The target is the biotin carboxyl carrier protein of acetyl-CoA carboxylase from Actinomycetes.

Target sequence: MSDVRCPLPGIFHTRPGPGKEPFVLCGDRIEAGAAIGIVEVMKQFTEIRSDVSGTVVSINVADGGTVLPGAVLIVVEED

Starting antibody Fv, with VH and VL each numbered sequentially: VH: QVQLQQSGAELVKPGASVKISCKASGVSFTKFRFNWVKQRPGKGLEWIGQINAGSGRTNYNGKFKGKATLTADKSSSTAYMQLSSLSSEDSAVYFCARFDLERGGPAMDYWGQGTSVTVSS VL: DIQMTQTTSSLSASLGDRVTISCRASQDIYNNLNWYQQKPDGTVKLLIYYADKLQSGVPSRFSGSGSGTDYSLTISNLEQEDIATYFCQQYNSLPATFGGGTKLEIK

Structure prediction before any mutation:
Amino acid sequence: MSDVRCPLPGIFHTRPGPGKEPFVLCGDRIEAGAAIGIVEVMKQFTEIRSDVSGTVVSINVADGGTVLPGAVLIVVEED
Amino acid sequence: QVQLQQSGAELVKPGASVKISCKASGVSFTKFRFNWVKQRPGKGLEWIGQINAGSGRTNYNGKFKGKATLTADKSSSTAYMQLSSLSSEDSAVYFCARFDLERGGPAMDYWGQGTSVTVSS
Amino acid sequence: DIQMTQTTSSLSASLGDRVTISCRASQDIYNNLNWYQQKPDGTVKLLIYYADKLQSGVPSRFSGSGSGTDYSLTISNLEQEDIATYFCQQYNSLPATFGGGTKLEIK
């Protein structure tokens, strides 16, 4: 089990934009480098990417939720 | 107008297998995921697993590994669940449901009518 | 696995009433919670997703609320068609799990 952690403080977004699919869902297979969310800091948006490949087994942040550096965003069961 | 049409009721003997179908219409089948849910009388709902109709990738509830096998046929827009080594505990209504990705969170936004499976004791 | 608990298994109310159905998760599920309605004929319909978002085509008298481990479905101005069993369901962690259901009856 590997945690993908937030590197920045801000507001977390689960989707790349309104009306678009979430970056990831529980049960998804992702590759290292895949975008898993966006952190908004003072109207600047940073894509957060997984550094591991595997299956997303939990999502530990609410859409629109406040995050701090080191917060667990998703948990991945590595390949 | 999404419709999920499931195959009819099954009366089967212990130890047999059954394969339930779930035909989707009104959707681009390969863009969606399909869940299967078990409901026994007087019991709640149990999630069996999910299949991505495009990739064929599956995720199972550990309780149903070895019991249920999920497949999808792109050419007929039909998801399938096979139940093996049937026992009386497998007597239930089984639903298929589409996984909605577009508007919000992951949710089962359209459900089939259910398929009753009865395992004779 | 995350356990979902609906402590009220059945509830009676009158037409026009406001009722609230509770659902509790064994751990934080970060608003990854859905509500479903199962009519007496067995048909199932999504009402609420992501804790408080109303599904298209669902009457506005339905609403969801909550966060963390505690969630609620509220039905205002109860109607005859609302006779059903209501289930919460988490999708935060695999396996997805459901509450035991709350059967709503109208006097």
């Amino acid at each position: 089990m590997s945690d993908v952690r937030c590197p920045l403080p801000g507001i977390f977004h689960t989707r790349p934009g309104p009306g678009k699919e979430p970056f990831v869902l529980c049960g998804d297979r992702i590759e290292a480098g895949a975008a898993i969310g966006i952190v908004e800091v003072m109207k600047q948006f940073t894509e957060i990417r997984s550094d591991v490949s595997g299956t997303v087994v939990s999502i530990n942040v609410a859409d629109g939720g406040t995050v701090l550096p080191g917060a667990v965003l998703i948990v991945v069961e590595e390949d | 107008q999404v419709q999920l049409q499931q195959s009819g009721a099954e009366l089967v003997k212990p130890g047999a297998s059954v394969k339930i179908s779930c035909k989707a219409s009104g959707v681009s089948f390969t863009k969606f995921r399909f869940n299967w849910v078990k409901q026994r009388p007087g019991k709640g709902l149990e999630w069996i697993g999910q299949i991505n109709a495009g990739s064929g990738r599956t995720n199972y509830n550990g309780k149903f590994k070895g019991k249920a096998t999920l497949t999808a046929d792109k050419s007929s827009s039909t998801a399938y669940m096979q139940l093996s080594s049937l026992s009386s505990e497998d007597s239930a209504v089984y639903f298929c449901a589409r996984f909605d990705l577009e508007r919000g969170g992951p949710a089962m936004d359209y459900w089939g009518q259910g398929t009753s499976v009865t395992v004779s004791s | 696995d995350i356990q979902m608990t609906q402590t009220t298994s059945s509830l009676s109310a009158s037409l026009g009433d406001r009722v609230t159905i509770s659902c509790r998760a064994s751990q934080d599920i970060y608003n990854n919670l859905n509500w479903y309605q199962q009519k007496p004929d067995g048909t199932v319909k999504l009402l609420i997703y992501y804790a408080d978002k109303l599904q298209s085509g669902v009457p506005s008298r339905f609403s969801g609320s909550g966060s963390g481990t505690d969630y609620s479905l509220t039905i205002s101005n109860l109607e005859q068609e609302d006779i059903a069993t209501y289930f919460c369901q988490q999708y935060n962690s695999l396996p997805a799990t459901f509450g035991g259901g709350t059967k709503l009856e109208i006097k």

Every structure and every effect on binding described here is a computed estimate, plausible perhaps, but not measured.

What does VH p.Arg57Asn do in CDR-H2? Predicted binding is about the same, so the starting design remains the parent, the design on which the next mutant is built. Arg57 lies against target Arg29 and hydrogen-bonds to target Thr55 and the Gly27 backbone. The shorter asparagine holds none of these contacts, while VH Glu102 comes to rest against target Glu21. The arginine appears dispensable despite its interactions.

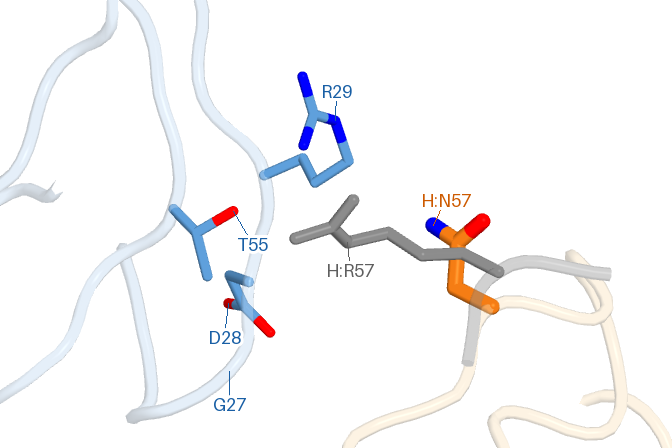
VH p.Arg57Asn, with the old side chain in gray, the new one in orange, and target Gly27, Asp28, Arg29 and Thr55 in blue. Throughout, dashed lines are the polar contacts of just the one model drawn; the discussion ignores those that don't recur across predictions.

How does VH p.Arg103Lys, in CDR-H3, compare? It makes little difference to predicted binding and is not kept. Neither residue has a steady contact with the target, although VH Glu102 again settles against target Glu21. Exchanging one positive side chain for another presumably matters little where neither is engaged.

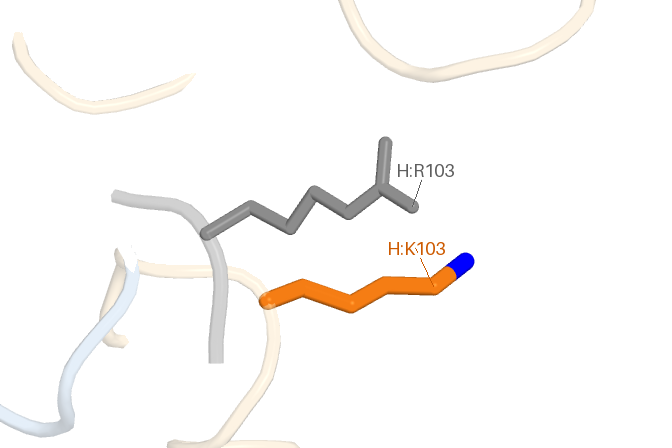
VH p.Arg103Lys, with no target residue near enough to be drawn.

What follows from VL p.Asn32Gln in CDR-L1? Predicted binding is much stronger, and this mutant becomes the parent. Asn32 only grazes target Ile59, whereas Gln32 hydrogen-bonds to its backbone. Glutamine carries the same amide on a side chain one methylene longer, which probably supplies the reach needed to meet this target strand.

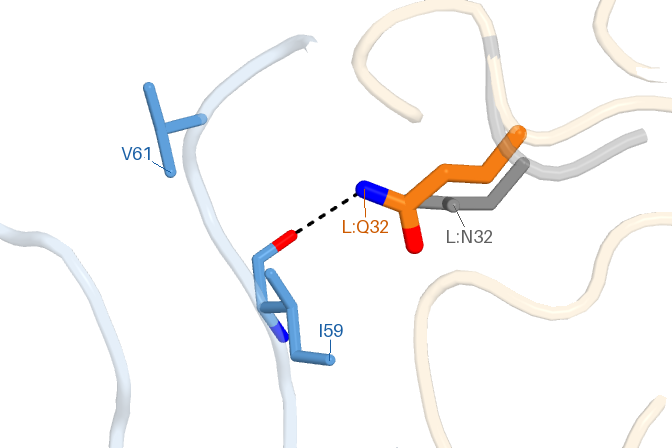
VL p.Asn32Gln beside target Ile59 and Val61.

What happens when VH p.Gly104Asp in CDR-H3 is paired with VL p.Leu94Gln in CDR-L3? Together they are predicted to impair binding severely, and both are discarded. The backbone hydrogen bond from VH Gly104 to target Arg15 gives way to a glancing contact, though the backbone of VH Arg103 now bonds to Arg15. VL Gln94 still rests on target Cys26 and adds a hydrogen bond to its backbone. Losing glycine's flexibility or leucine's nonpolar surface could be costly, but the two effects cannot be separated.

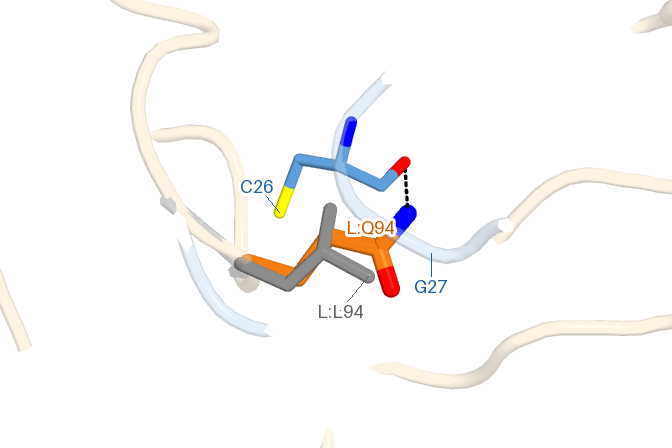
VL p.Leu94Gln beside target Cys26 and Gly27.

And VL p.Leu94Tyr on its own? Predicted binding is far weaker, so leucine stays. Tyrosine keeps the contact with target Cys26, extends to Gly27 and makes a main-chain hydrogen bond with Val57, but neighbouring VL Ser93 loses its packing against target Ser58. The larger ring may shift the loop, although these contacts hardly explain so large a loss.

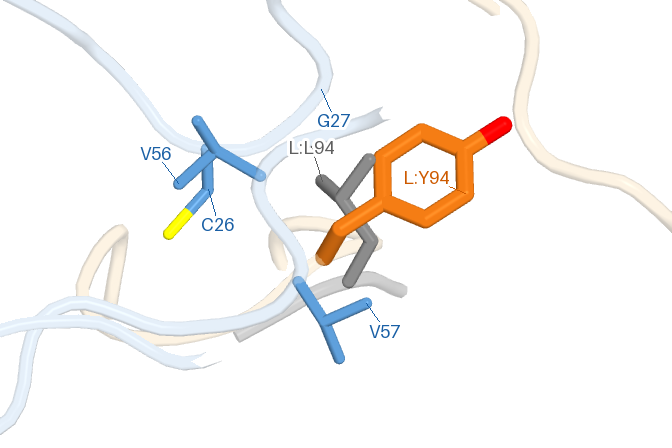
VL p.Leu94Tyr with target Cys26, Gly27, Val56 and Val57.

How do VH p.Asn59Asp in CDR-H2 and VH p.Gly105Tyr in CDR-H3 fare together? The pair greatly weakens predicted binding and is dropped. In the parent, VH Asn59 sits against target Gly27 and hydrogen-bonds to its backbone, while VH Gly105 brushes target Arg15. The mutant cannot be placed reliably on the target. A negative charge near target Asp28 or a bulky ring in place of glycine might be responsible, but neither is tested alone.

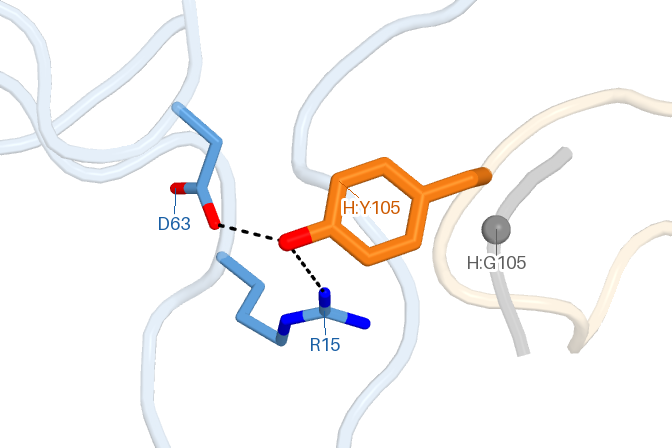
VH p.Gly105Tyr with target Arg15 and Asp63.

What is the effect of VL p.Tyr30Phe in CDR-L1? Predicted binding is essentially unchanged, and the parent keeps tyrosine. Tyr30 lies across target Asn60, Val61 and Ala62, whereas phenylalanine contacts only Asn60. The hydroxyl and the wider footprint seem to add little as long as the ring remains.

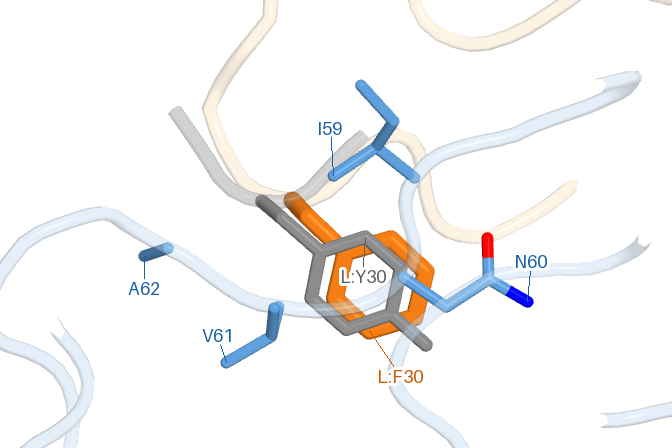
VL p.Tyr30Phe with target Ile59, Asn60, Val61 and Ala62.

What about VH p.Arg33Leu in CDR-H1? This substitution is predicted to impair binding sharply and is rejected. Arg33 forms a salt bridge with target Asp28, which a nonpolar leucine cannot make. The mutant has no dependable bound arrangement, suggesting that the charge pair helps anchor the antibody.

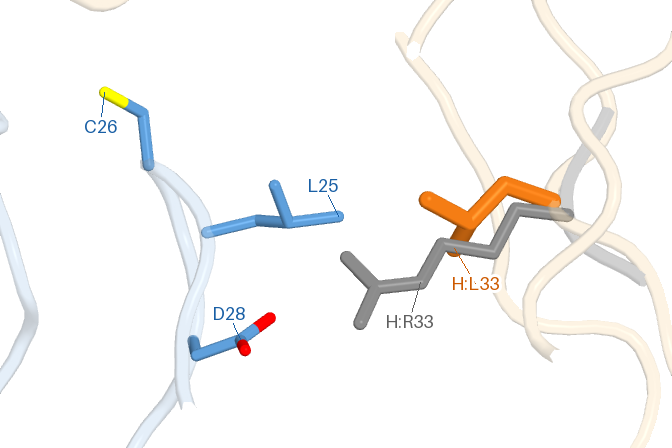
VH p.Arg33Leu, overlaid on the parent's pose, with target Leu25, Cys26 and Asp28.

What comes of combining VH p.Arg33Ile with VL p.Tyr50Met in CDR-L2? Predicted binding is much weaker, and the parent stands. The substitutions remove both the arginine that pairs with target Asp28 and the tyrosine that rests on target Asp63 and hydrogen-bonds to its backbone. Where the mutant sits is uncertain. The leucine result suggests that losing the salt bridge could be enough, but methionine's share is unknown.

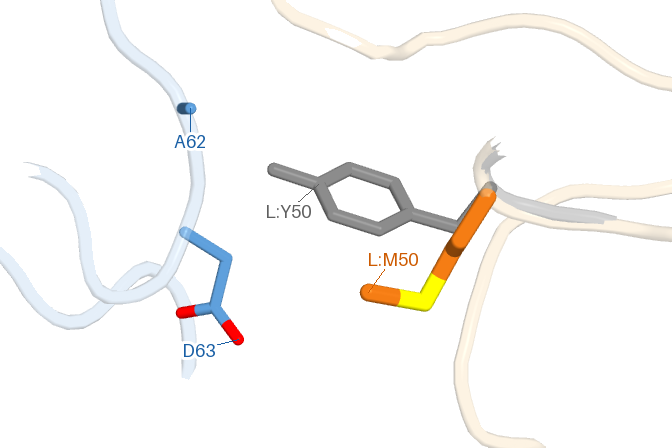
VL p.Tyr50Met, overlaid on the parent's pose, with target Ala62 and Asp63.

How does the design respond to VL p.Tyr30Gln? Its predicted binding becomes far weaker, so the substitution is not carried forward. The ring that covers target Asn60, Val61 and Ala62 is gone, and no trustworthy pose emerges to show new contacts. Since phenylalanine is tolerated here, a flat aromatic surface probably suits this target loop better than a flexible polar amide.

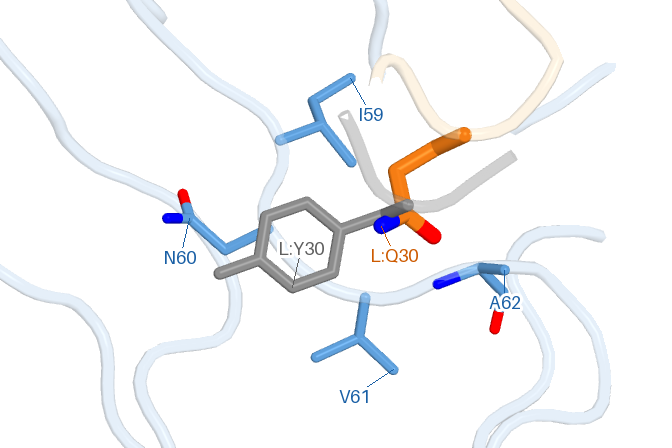
VL p.Tyr30Gln with target Ile59, Asn60, Val61 and Ala62.

What does VL p.Asn92Ser change in CDR-L3? It is predicted to improve binding, and it joins VL Gln32 in a new parent. Like asparagine, serine hydrogen-bonds to the backbone of target Ile59 through both its main chain and its side chain. The gains lie nearby: VL Gln32 now packs against target Ile59, and VL Leu94 against target Val57. The smaller residue may let both loops settle closer to the strand.

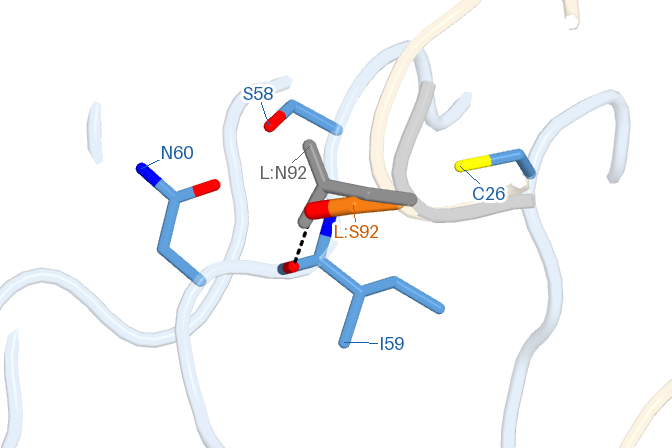
VL p.Asn92Ser with target Cys26, Ser58, Ile59 and Asn60.

Where does VH p.Phe99Ile, in CDR-H3, leave the design? Predicted binding stays roughly level, and the parent is retained. Phe99 only skims target Leu25, and isoleucine makes no lasting contact, so there seems to be little interaction to lose.

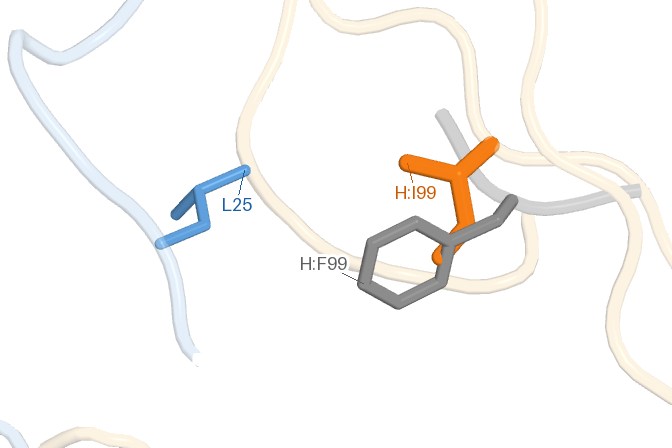
VH p.Phe99Ile near target Leu25.

What if VH p.Gly104Trp is made along with VL p.Ser92Tyr? Binding is predicted to be much weaker, and neither is kept. In the parent, VH Gly104 lightly touches target Arg15 and VL Ser92 hydrogen-bonds to the backbone of target Ile59. The mutant's placement is too uncertain to describe. Large rings at these small positions could crowd the interface, but the loss cannot be assigned to either one.

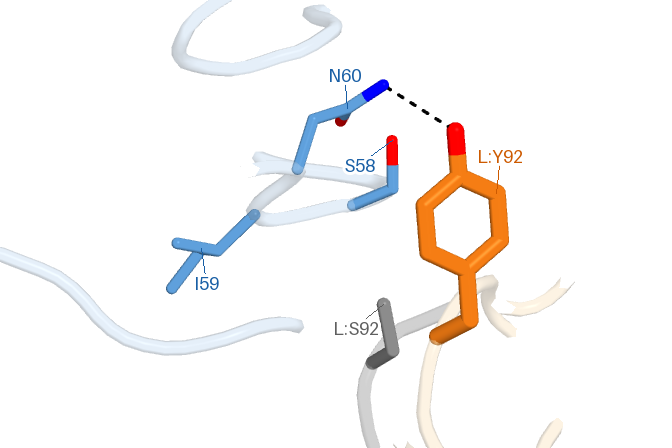
VL p.Ser92Tyr with target Ser58, Ile59 and Asn60.

How does VH p.Arg33Tyr perform? Predicted binding is weaker, so arginine remains. Tyrosine replaces the salt bridge to target Asp28 with a hydrogen bond, and VH Leu101 loses contact with target Glu21. A neutral donor seems to be a partial substitute for the positive charge, which fits the larger loss with leucine, whose side chain offers neither.

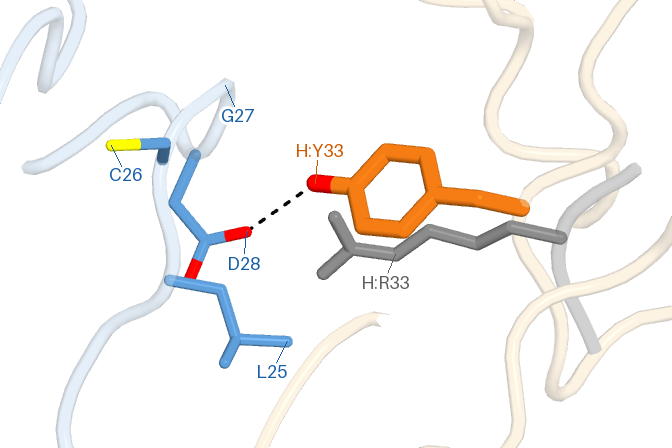
VH p.Arg33Tyr with target Leu25, Cys26, Gly27 and Asp28.

What results from VL p.Ser93Tyr in CDR-L3? The substitution is predicted to impair binding and is set aside. Serine and tyrosine both lie against target Ser58, so the added bulk finds no new partner. The contacts do not explain the decline.

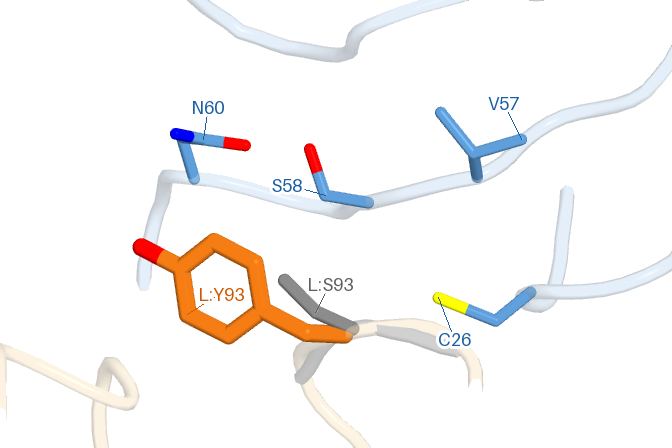
VL p.Ser93Tyr with target Cys26, Val57, Ser58 and Asn60.

What do VL p.Tyr30Gln and VL p.Gln32Trp do jointly? They make predicted binding far weaker, leaving the parent in place. Here Gln30 keeps tyrosine's contacts with target Asn60, Val61 and Ala62. Trp32 touches target Leu25 and Ile59 but lacks glutamine's hydrogen bond to the Ile59 backbone. VH Arg33 and VL Tyr91 gain hydrogen bonds to the backbone of target Cys26, while VH Leu101 parts from target Glu21. New contacts evidently need not mean stronger predicted binding. Because p.Tyr30Gln alone is very damaging in an earlier parent, tryptophan's own effect is unclear.

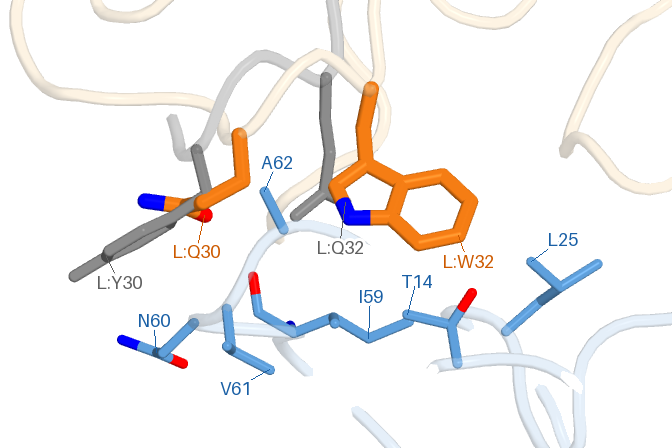
VL p.Tyr30Gln and p.Gln32Trp with target Thr14, Leu25 and Ile59 through Ala62.

How does VH p.Leu101Thr in CDR-H3 work out alongside VL p.Ala96Phe in CDR-L3? Predicted binding is stronger, and both pass into the parent. VH Leu101 rests against target Glu21 and Leu25; threonine keeps the Leu25 contact and hydrogen-bonds to Glu21. VL Phe96 reaches target Cys26, whereas alanine has no steady contact. In addition, VH Glu102 meets target Glu21, and the VL Ser92 backbone bonds to target Ser58. A polar partner for the glutamate and fuller packing around the cysteine may both help, but neither is isolated.

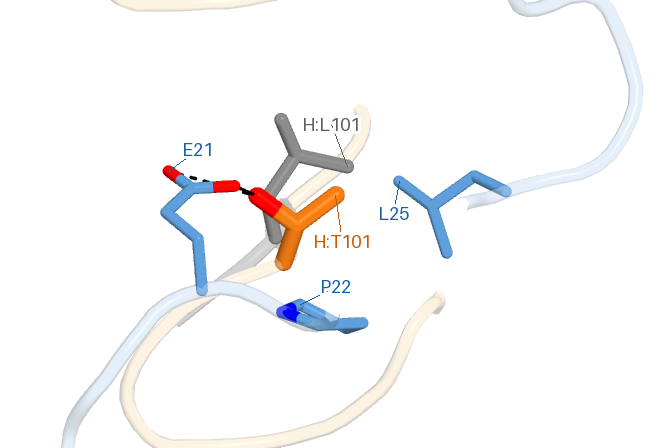
VH p.Leu101Thr with target Glu21, Pro22 and Leu25.

What does VL p.Tyr50Ser do? Predicted binding hardly moves, and the parent keeps tyrosine. Tyr50 hydrogen-bonds to the backbone of target Asp63, while the short serine has no stable target contact. That bond apparently contributes little.

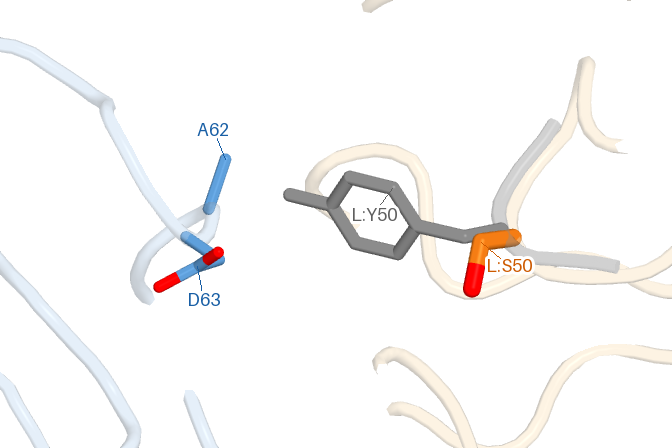
VL p.Tyr50Ser near target Ala62 and Asp63.

The best design carries VH p.Leu101Thr with VL p.Asn32Gln, p.Asn92Ser and p.Ala96Phe. Its predicted binding is much stronger than that of the starting design, and its interface is modelled with confidence.

Final sequence: VH: QVQLQQSGAELVKPGASVKISCKASGVSFTKFRFNWVKQRPGKGLEWIGQINAGSGRTNYNGKFKGKATLTADKSSSTAYMQLSSLSSEDSAVYFCARFDTERGGPAMDYWGQGTSVTVSS VL: DIQMTQTTSSLSASLGDRVTISCRASQDIYNQLNWYQQKPDGTVKLLIYYADKLQSGVPSRFSGSGSGTDYSLTISNLEQEDIATYFCQQYSSLPFTFGGGTKLEIK

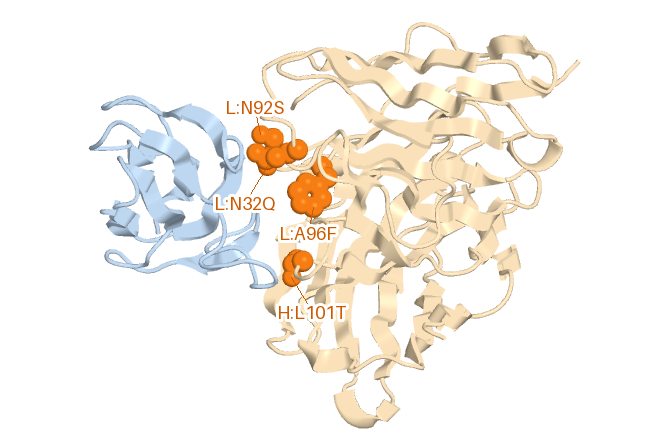
The whole final complex, with the target in pale blue, the antibody in pale orange and the side chains that differ from the start as orange spheres.

The predictions favor a binder that engages two stretches of this target, Leu25 to Asp28 and Val57 to Ala62. On the first, they favor a positive arginine at VH 33 opposite target Asp28, and leucine at VL 94 against target Cys26. A small hydroxyl-bearing residue at VH 101 and an aromatic one at VL 96 are favored as a pair. On the second stretch, much of the recognition involves the target's backbone: glutamine at VL 32 is long enough to bond to it at Ile59, and a compact serine at VL 92 bonds to the same residue. VL 30 needs an aromatic ring beside target Asn60, with either tyrosine or phenylalanine serving.

VH 57, 99 and 103 and VL 50 tolerate the substitutions tried. The predictions argue against removing the charge at VH 33, trading the ring at VL 30 for an amide, or putting tyrosine at VL 93 or 94. Replacing VH Asn59 or the glycines at VH 104 and 105, or placing a large ring at VL 92, also looks risky, though that evidence comes only from double mutants.